Interface changes in a minibinder against a Cytophagales STAS domain-containing protein

The target is a STAS domain-containing protein from Cytophagales.

Target sequence: MADTFLLLVFPMRTLTIHLGGHRDCMGLSLRGGCTSPADAAHLEQAINQLLVRAVPQAWIDCRGLHSLSWLGQQALLQADSKARASSTQLYWCGLSKSLLNELKDSGVSAQLTLCSAADFQGPQFLLASATA

Starting binder sequence: DEDEEVGIKIEPNPDSDLYIIALYYRDKKTGFFLISSMPVTKEFAEKILKLLEKLPNKKLSEKDKERLKKLIMGDFSKEEIQKELVKILEEALQ

In silico complex, binder last:
């Protein structure tokens, strides 16, 4: 019999995305959670908008990303794969230790280029807007 | 200012009953841009669309554009953005 006494309640938050750029300096900031099919579609839409810009690299700020489902993890992989097919290298920066462990356990982290938050070289205003 | 563009775009999310609202800012001189997007309920999306349809010439005043720019550039929660967006549009109709 499954016992729910140790049920951990994680806040289920929708995905907010900030896409920004200036010339060749492009990035996204992901905030909330990427857990539902709607979140995955939202991310795909934002990545499509990014890739139209035809830049060689873009920086994904994940400091505000607090949850990923299996669908969310697959959405990250699909975004990265689509970017590579369009000759754009994505740098996934600032994932929490908890999320990094989840991605390591699933094997997804091996297919992404992961960086610390301090290594973010995308548009700095994406980070400043988080502190306004 | 003719060198700055702000706007609001609302589209259905193709894989859900939700809509995506996108607030955008662009500086035409420098090429700087920022698009902030979030899912919203159909009820909220319809409310915003009705307010937009009532705007004179479907345009925001320069004062209201500046308010929207600050909302886009600020560090606000989804709930704060939705509340302030409604307030900006309602006050623009007064």
């Amino acid at each position: 019999m499954a016992d729910t006494f140790l049920l951990l309640v994680f806040p289920m938050r929708t995905l907010t995305i900030h896409l920004g750029g200036h010339r060749d300096c492009m990035g996204l900031s992901l905030r909330g959670g990427c857990t539902s099919p709607a979140d995955a579609a939202h991310l795909e839409q934002a990545i499509n908008q990014l890739l139209v810009r035809a830049v060689p690299q873009a920086w994904i700020d994940c400091r505000g990303l607090h949850s990923l489902s299996w669908l969310g993890q697959q959405a990250l992989l699909q975004a990265d794969s689509k970017a590579r097919a369009s000759s754009t290298q994505l740098y996934w920066c600032g994932l929490s230790k908890s999320l990094l462990n989840e991605l390591k356990d699933s094997g997804v982290s091996a297919q992404l280029t992961l960086c610390s938050a301090a290594d973010f070289q995308g548009p700095q205003f994406l980070l400043a807007s988080a502190t306004a | 200012d003719e060198d700055e563009e702000v706007g609001i775009k609302i589209e259905p999310n193709p894989d859900s009953d939700l809509y995506i609202i996108a607030l955008y800012y662009r500086d035409k001189k420098t090429g700087f841009f920022l698009i902030s997007s979030m899912p919203v309920t159909k009820e909220f999306a319809e409310k915003i669309l009705k307010l937009l349809e009532k705007l004179p010439n479907k345009k925001l005043s320069e004062k209201d554009k500046e308010r929207l720019k600050k909302l886009i550039m600020g560090d606000f929660s989804k709930e704060e953005i939705q509340k302030e967006l409604v307030k900006i549009l309602e006050e623009a109709l007064q």

All structures and outcomes described here are computational predictions, evaluated at the binding interface, and none is measured.

Step 1. The starting binder receives I20A in strand 2 and P39A in strand 3, and predicted binding is far weaker. Originally, binder I20 rests against target H42 and binder P39 against target T14. With both alanines, the binder cannot be placed reliably, so no new contacts can be read. Loss of nonpolar surface is a plausible cause, though the two effects cannot be separated. The starting design remains the incumbent.

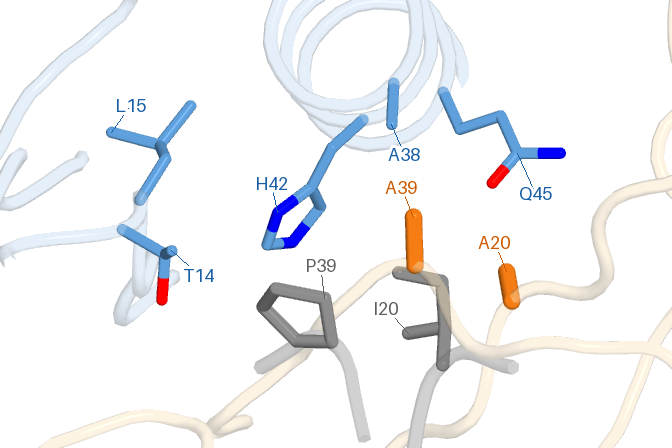
Binder changes I20A and P39A near target T14, A38, H42 and Q45, with old side chains in gray, new ones in orange and target residues in blue. These views use one predicted model apiece and draw its polar contacts as dashes; the description keeps to bonds found in a majority of the models.

Step 2. G31L and P39L, both in binder strand 3, rank far higher than the incumbent. Where P39 reaches only target T14, L39 also lies against target A38, D39 and H42, and binder I20 gains contact with target Q45. Binder G31 only grazes target G21 and H22, whereas L31 forms a main-chain hydrogen bond with target R23. The longer leucine at 39 probably fills space beside the target helix that proline leaves open, but this step isolates neither change. Both are carried forward.

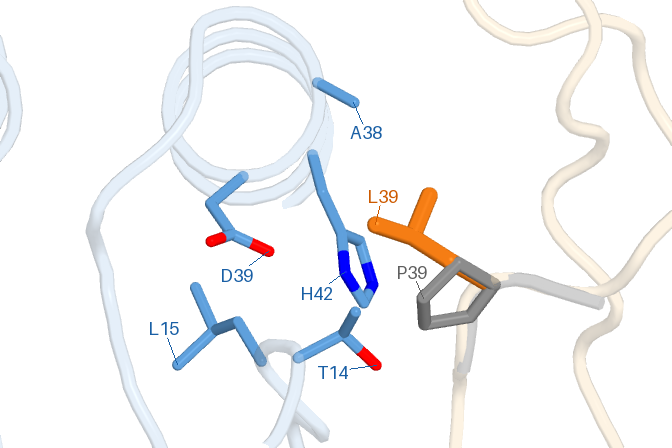
Binder change P39L with target T14, L15, A38, D39 and H42.

Step 3. Combining S37H in strand 3 with D75T in a loop is expected to reduce affinity sharply. In the incumbent, binder S37 pairs its backbone with target I17 and both touches and hydrogen-bonds to target H42, while binder D75 contacts target A128. The variant yields no dependable model of the complex. A histidine ring may be too bulky for the serine's position, although D75T could also contribute. Neither change is kept.

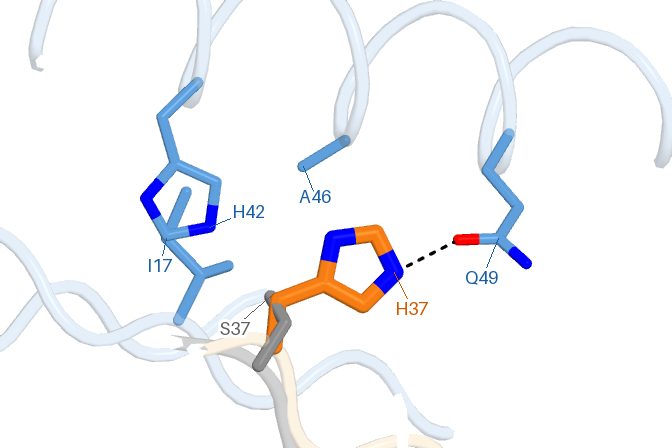
Binder change S37H with target I17, H42, A46 and Q49.

Step 4. With S36N and S37M in strand 3, the design underperforms in silico. Binder N36 preserves the hydrogen bond that S36 makes to target H18 and adds packing there. Binder M37 keeps the backbone pairing with target I17 and lies against target I17 and A46, but gives up both interactions with target H42. Binder L39 also loses target D39. The added nonpolar contact apparently fails to make up for these losses, and the incumbent stays.

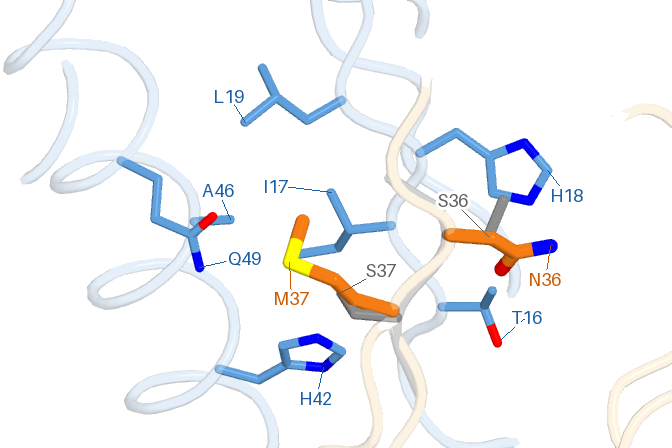
Binder changes S36N and S37M with target I17, H18, H42 and A46.

Step 5. N13V, a single change in a binder loop, makes predicted binding stronger. N13 touches target A38 and hydrogen-bonds to its backbone, while V13 retains only the packing. The main-chain bond between binder L31 and target R23 also disappears, so the contacts alone do not explain the gain. One possibility is that valine suits the methyl group of alanine and costs less to remove from water than an amide does. V13 joins the incumbent.

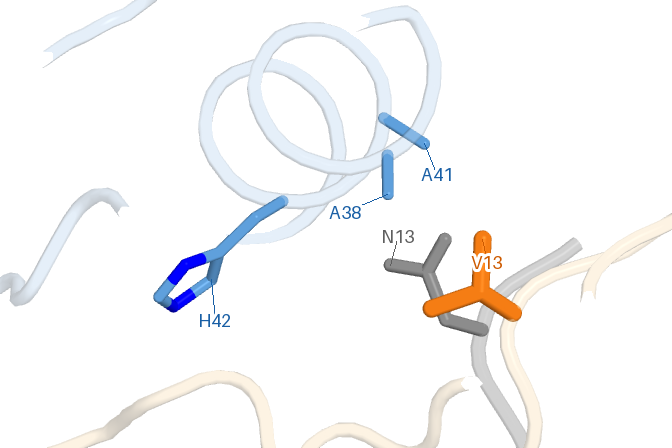
Binder change N13V with target A38, A41 and H42.

Step 6. The strand 3 pair F32M and F33A ranks far lower. Binder M32 still meets target F125, as F32 does. Binder F33, however, spreads over target L19, G20, G21, M26 and R53, and A33 retains only the backbone hydrogen bond to G21. Binder S36 loses its bond to target H18, while binder D75 gains one to the backbone of target S129. Removal of the F33 ring is the likelier cause, since glycines leave an open surface that a flat aromatic group can cover. The pair is discarded.

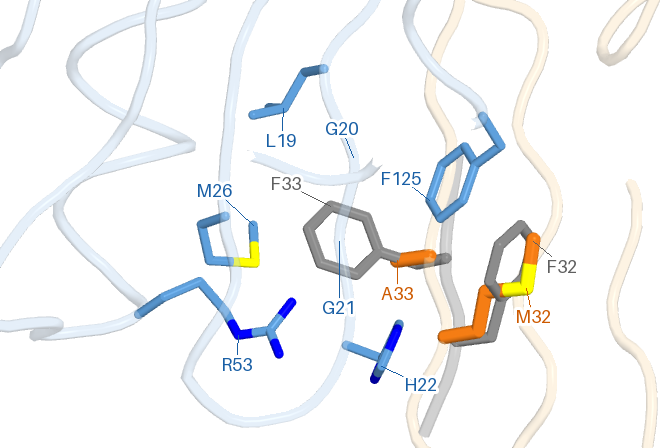
Binder changes F32M and F33A with target L19, G20, G21, M26, R53 and F125.

Step 7. L31G and F32K in strand 3 leave predicted binding about the same. Binder L31 by now only brushes target G21, H22 and R23, and glycine brushes the first two. Binder K32 maintains the contact with target F125 and adds target H22, presumably through its long aliphatic stem. That position 31 can revert suggests, without proving, that P39L supplies most of the gain in step 2. The incumbent keeps L31 and F32.

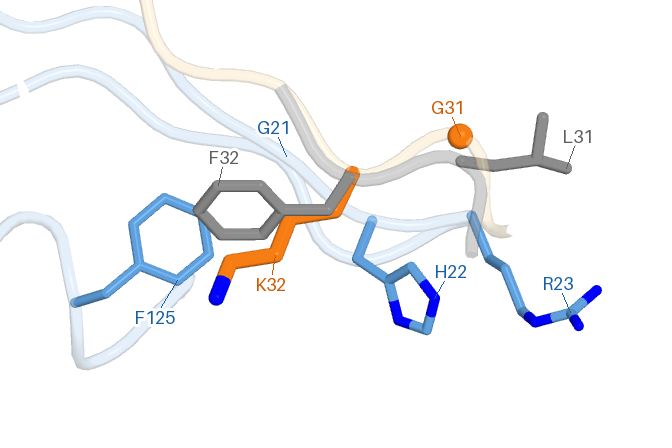
Binder changes L31G and F32K with target G21, H22, R23 and F125.

Step 8. A variant with Y25F in strand 2 and K47F in helix 1 ranks level with the incumbent. Neither binder position engages the target consistently, before or after. Hydrogen bonds appear elsewhere, from binder L31 and D75 to the backbones of target R23 and S129 respectively, but bring no evident benefit. The changes are not adopted.

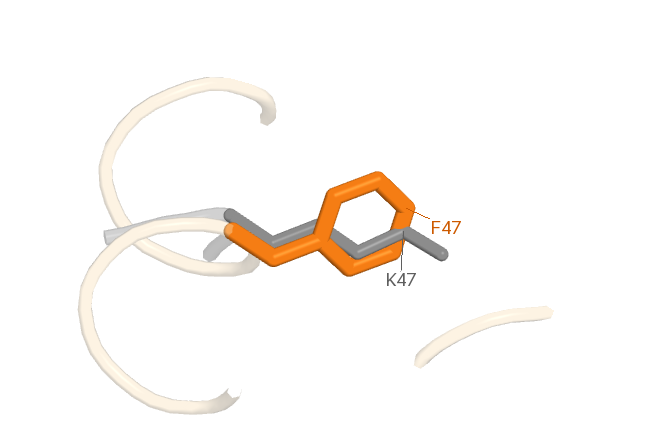
Binder change K47F, with no target residue near enough to draw.

Step 9. M73F in helix 2 and K78Q in helix 3 together outperform the incumbent in silico. Binder K78 hydrogen-bonds to target T14, whereas Q78 bonds to both T14 and T16. Binder position 73 has no lasting target contact with either side chain, and the bond from binder S36 to target H18 is lost. Glutamine can both donate and accept hydrogen bonds, which plausibly suits two threonines, although an indirect effect of F73 cannot be excluded. Both changes are carried forward.

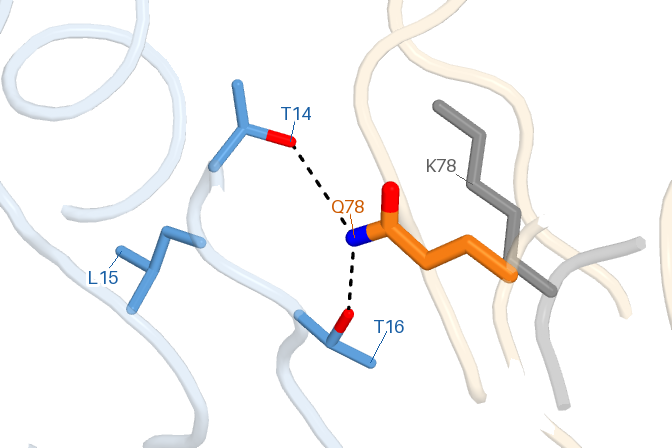
Binder change K78Q with target T14, L15 and T16.

Step 10. With S37L and L39V in strand 3, predicted binding is much weaker. Binder L37 remains paired with target I17 and reaches target A46, but it no longer packs against target H42 and bonds to it through the backbone. Binder V39 retains target H42 while losing T14, A38 and D39. The binder also shifts: its V13 leaves target A38, its I20 leaves target H42, and its Q78 trades target T16 for the backbone of L15. More bulk at 37 and less reach at 39 probably disturb the fit against the target helix. The incumbent stands.

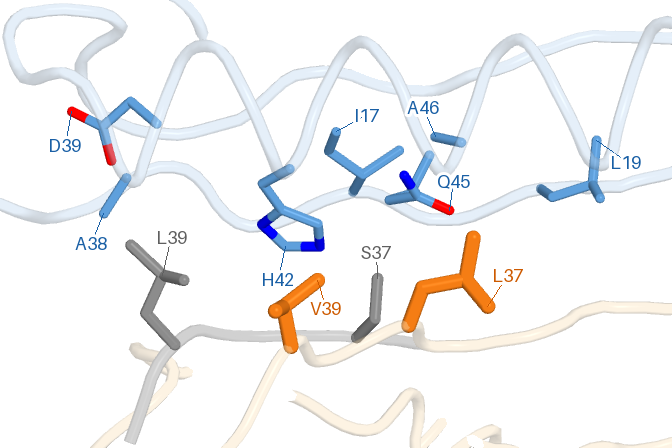
Binder changes S37L and L39V with target I17, A38, D39, H42 and A46.

Step 11. Y25F and K47F, now applied to the incumbent carrying F73 and Q78, are expected to have little effect on affinity. As in step 8, neither the old nor the new binder side chains hold a stable contact with the target, which probably explains the tolerance. Y25 and K47 are retained.

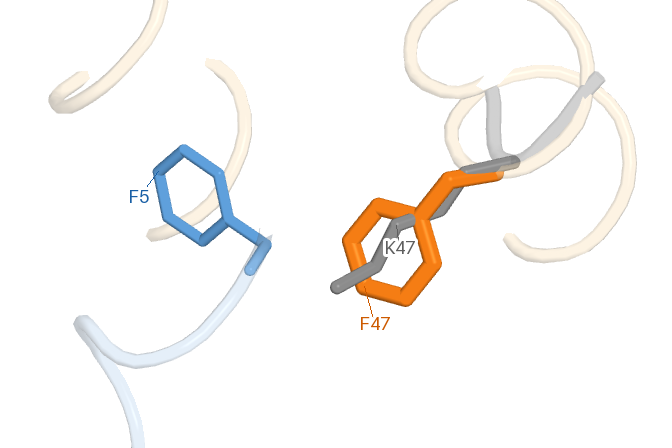
Binder change K47F with target F5.

Step 12. E46K and L51M in binder helix 1 perform on a par with the incumbent in silico. One reverses a charge and the other exchanges two nonpolar side chains, but neither position is in regular contact with the target in either design. Both changes are dropped.

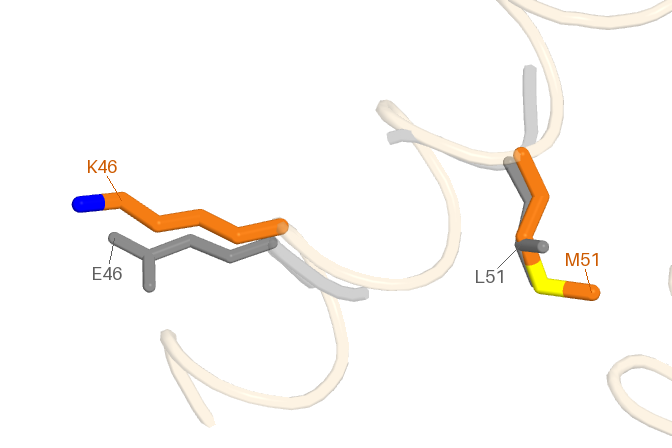
Binder changes E46K and L51M, with no target residue near enough to draw.

Step 13. Introducing I35T and V40P into strand 3 is expected to reduce affinity greatly. Binder I35 both pairs with the backbone of target L19 and packs against that residue, and T35 keeps only the pairing. Binder position 40 has no consistent contact either way, yet binder V13, F32 and L39 lose target A38, H22 and D39, respectively. Polar threonine is probably a poor partner for leucine, and proline, which lacks a backbone NH, may distort the strand. Either could account for the result, and neither is kept.

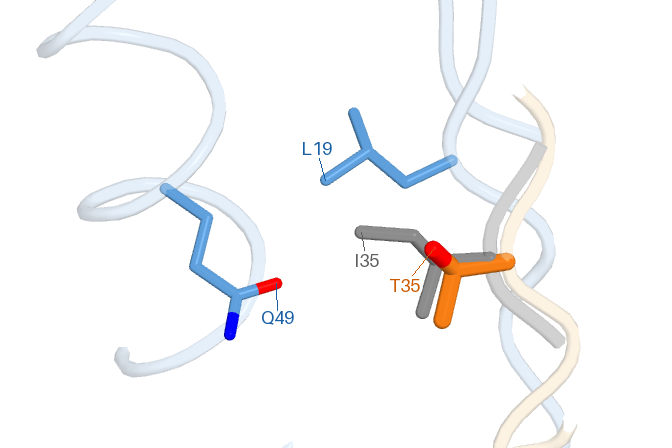
Binder change I35T with target L19 and Q49.

Step 14. D1S leaves the ranking essentially unchanged. The binder's first residue lies in a loop and forms no persistent target contact as aspartate or serine, so its side-chain charge appears unimportant to the interface. The incumbent keeps D1.

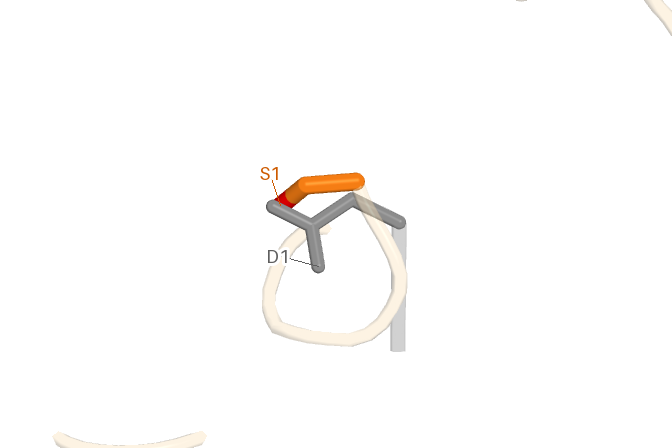
Binder change D1S, with no target residue near enough to draw.

Step 15. S37F in strand 3 with L85I in helix 3 underperforms by a wide margin in silico. Binder F37 stays paired with target I17 and touches target L19, H42, A46 and Q49, but the serine's hydrogen bond to H42 is gone, and binder L39 loses target D39. Binder position 85 has no stable target contact in either form, making S37F the more likely cause. The ring may wedge against the target helix, so that touching more residues does not mean a better fit. The variant is set aside.

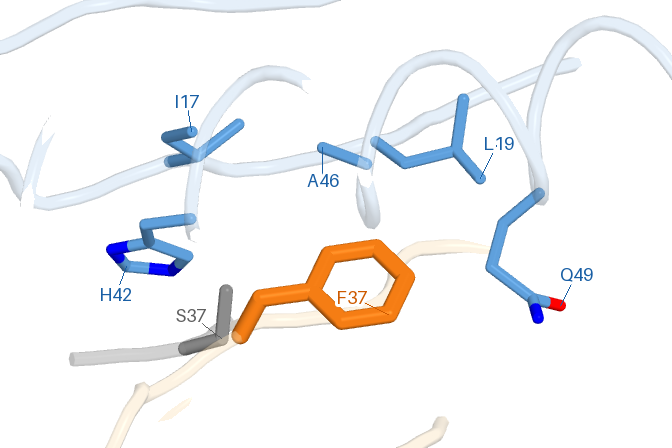
Binder change S37F with target I17, L19, H42, A46 and Q49.

Step 16. After F32K in strand 3 and Q78E in helix 3, predicted binding is much as before. Binder K32 lies against target H22 and F125 just as F32 does, and binder E78 reproduces the glutamine's hydrogen bonds to target T14 and T16. Since glutamate and glutamine share their length and the ability to accept hydrogen bonds, these may be the features that matter at 78. The incumbent is unchanged.

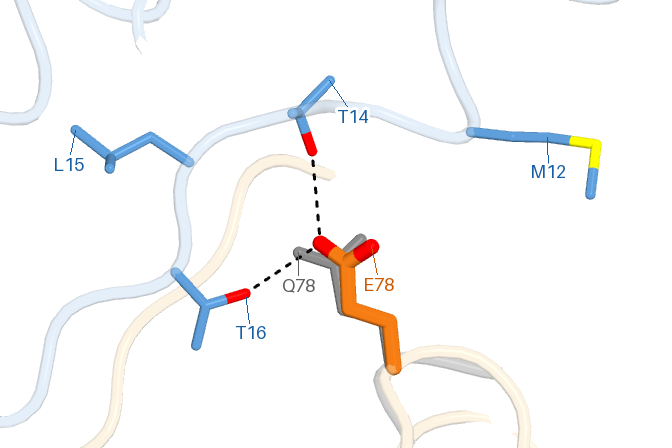
Binder change Q78E with target M12, T14, L15 and T16.

Step 17. The loop change V13S, paired with S37F in strand 3, ranks far below the incumbent. Binder V13 otherwise rests on target A38, and binder S37 bonds to target I17 and H42. No trustworthy bound arrangement emerges for the variant, so its contacts are unknown. The result fits the earlier enlargements of position 37, and a polar residue at 13 may add to the cost. Neither change is taken up.

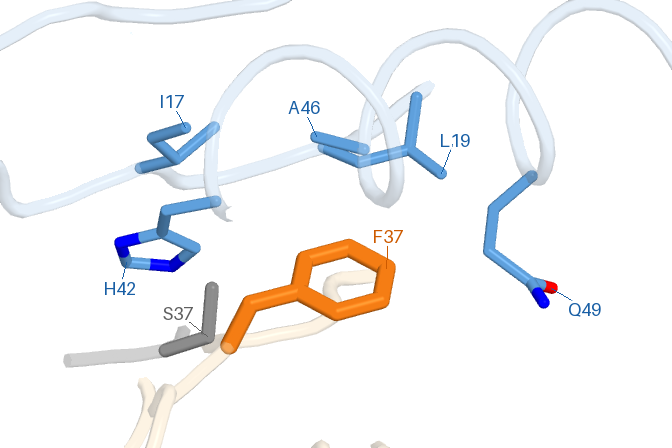
Binder change S37F beside target I17, L19, H42, A46 and Q49.

Step 18. F32V in strand 3 and K83T in helix 3 are expected to leave affinity about where it is. Binder V32, though smaller than phenylalanine, still contacts target H22 and F125, and binder F73 now reaches F125 too, perhaps compensating for the missing ring. Binder position 83 has no sustained target contact before or after. The incumbent is retained.

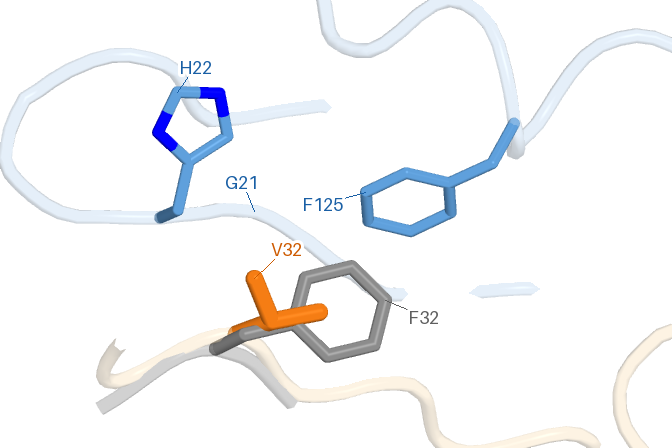
Binder change F32V with target G21, H22 and F125.

The best design overall is the incumbent from step 9, carrying N13V, G31L, P39L, M73F and K78Q. It ranks far higher than the starting binder, and its interface is predicted with confidence.

Final binder sequence: DEDEEVGIKIEPVPDSDLYIIALYYRDKKTLFFLISSMLVTKEFAEKILKLLEKLPNKKLSEKDKERLKKLIFGDFSQEEIQKELVKILEEALQ

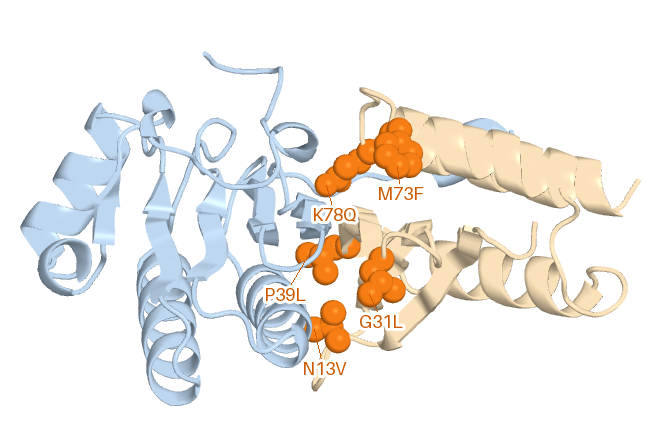
The whole final complex, with the target in pale blue, the binder in pale orange and side chains that differ from the start as orange spheres.

The predictions favor a binder whose strand 3 pairs with the target's strand, with backbone hydrogen bonds from binder positions 33, 35 and 37 to target G21, L19 and I17. Along this strand they favor a broad aromatic residue at 33 to cover target L19, G20, G21, M26 and R53, and a nonpolar isoleucine at 35 against target L19. Position 37 is best served by a small serine that hydrogen-bonds to target H42, and position 39 by a leucine long enough to span target T14, A38, D39 and H42.

Around the strand, the favored design has valine at 13 against target A38, isoleucine at 20 against target H42 and Q45, and glutamine at 78 bonding to target T14 and T16, with glutamate an apparent alternative. Binder position 32 accepts lysine or valine, position 31 appears permissive, and changes confined to positions outside the interface make little difference.

The predictions argue most consistently against enlarging binder position 37, as every variant with histidine, methionine, leucine or phenylalanine there ranks lower. They also disfavor designs that shorten the side chains at 20, 33 or 39, or combine a polar residue at 35 with proline at 40. Apart from valine at 13, these interface preferences are inferred from changes made in pairs.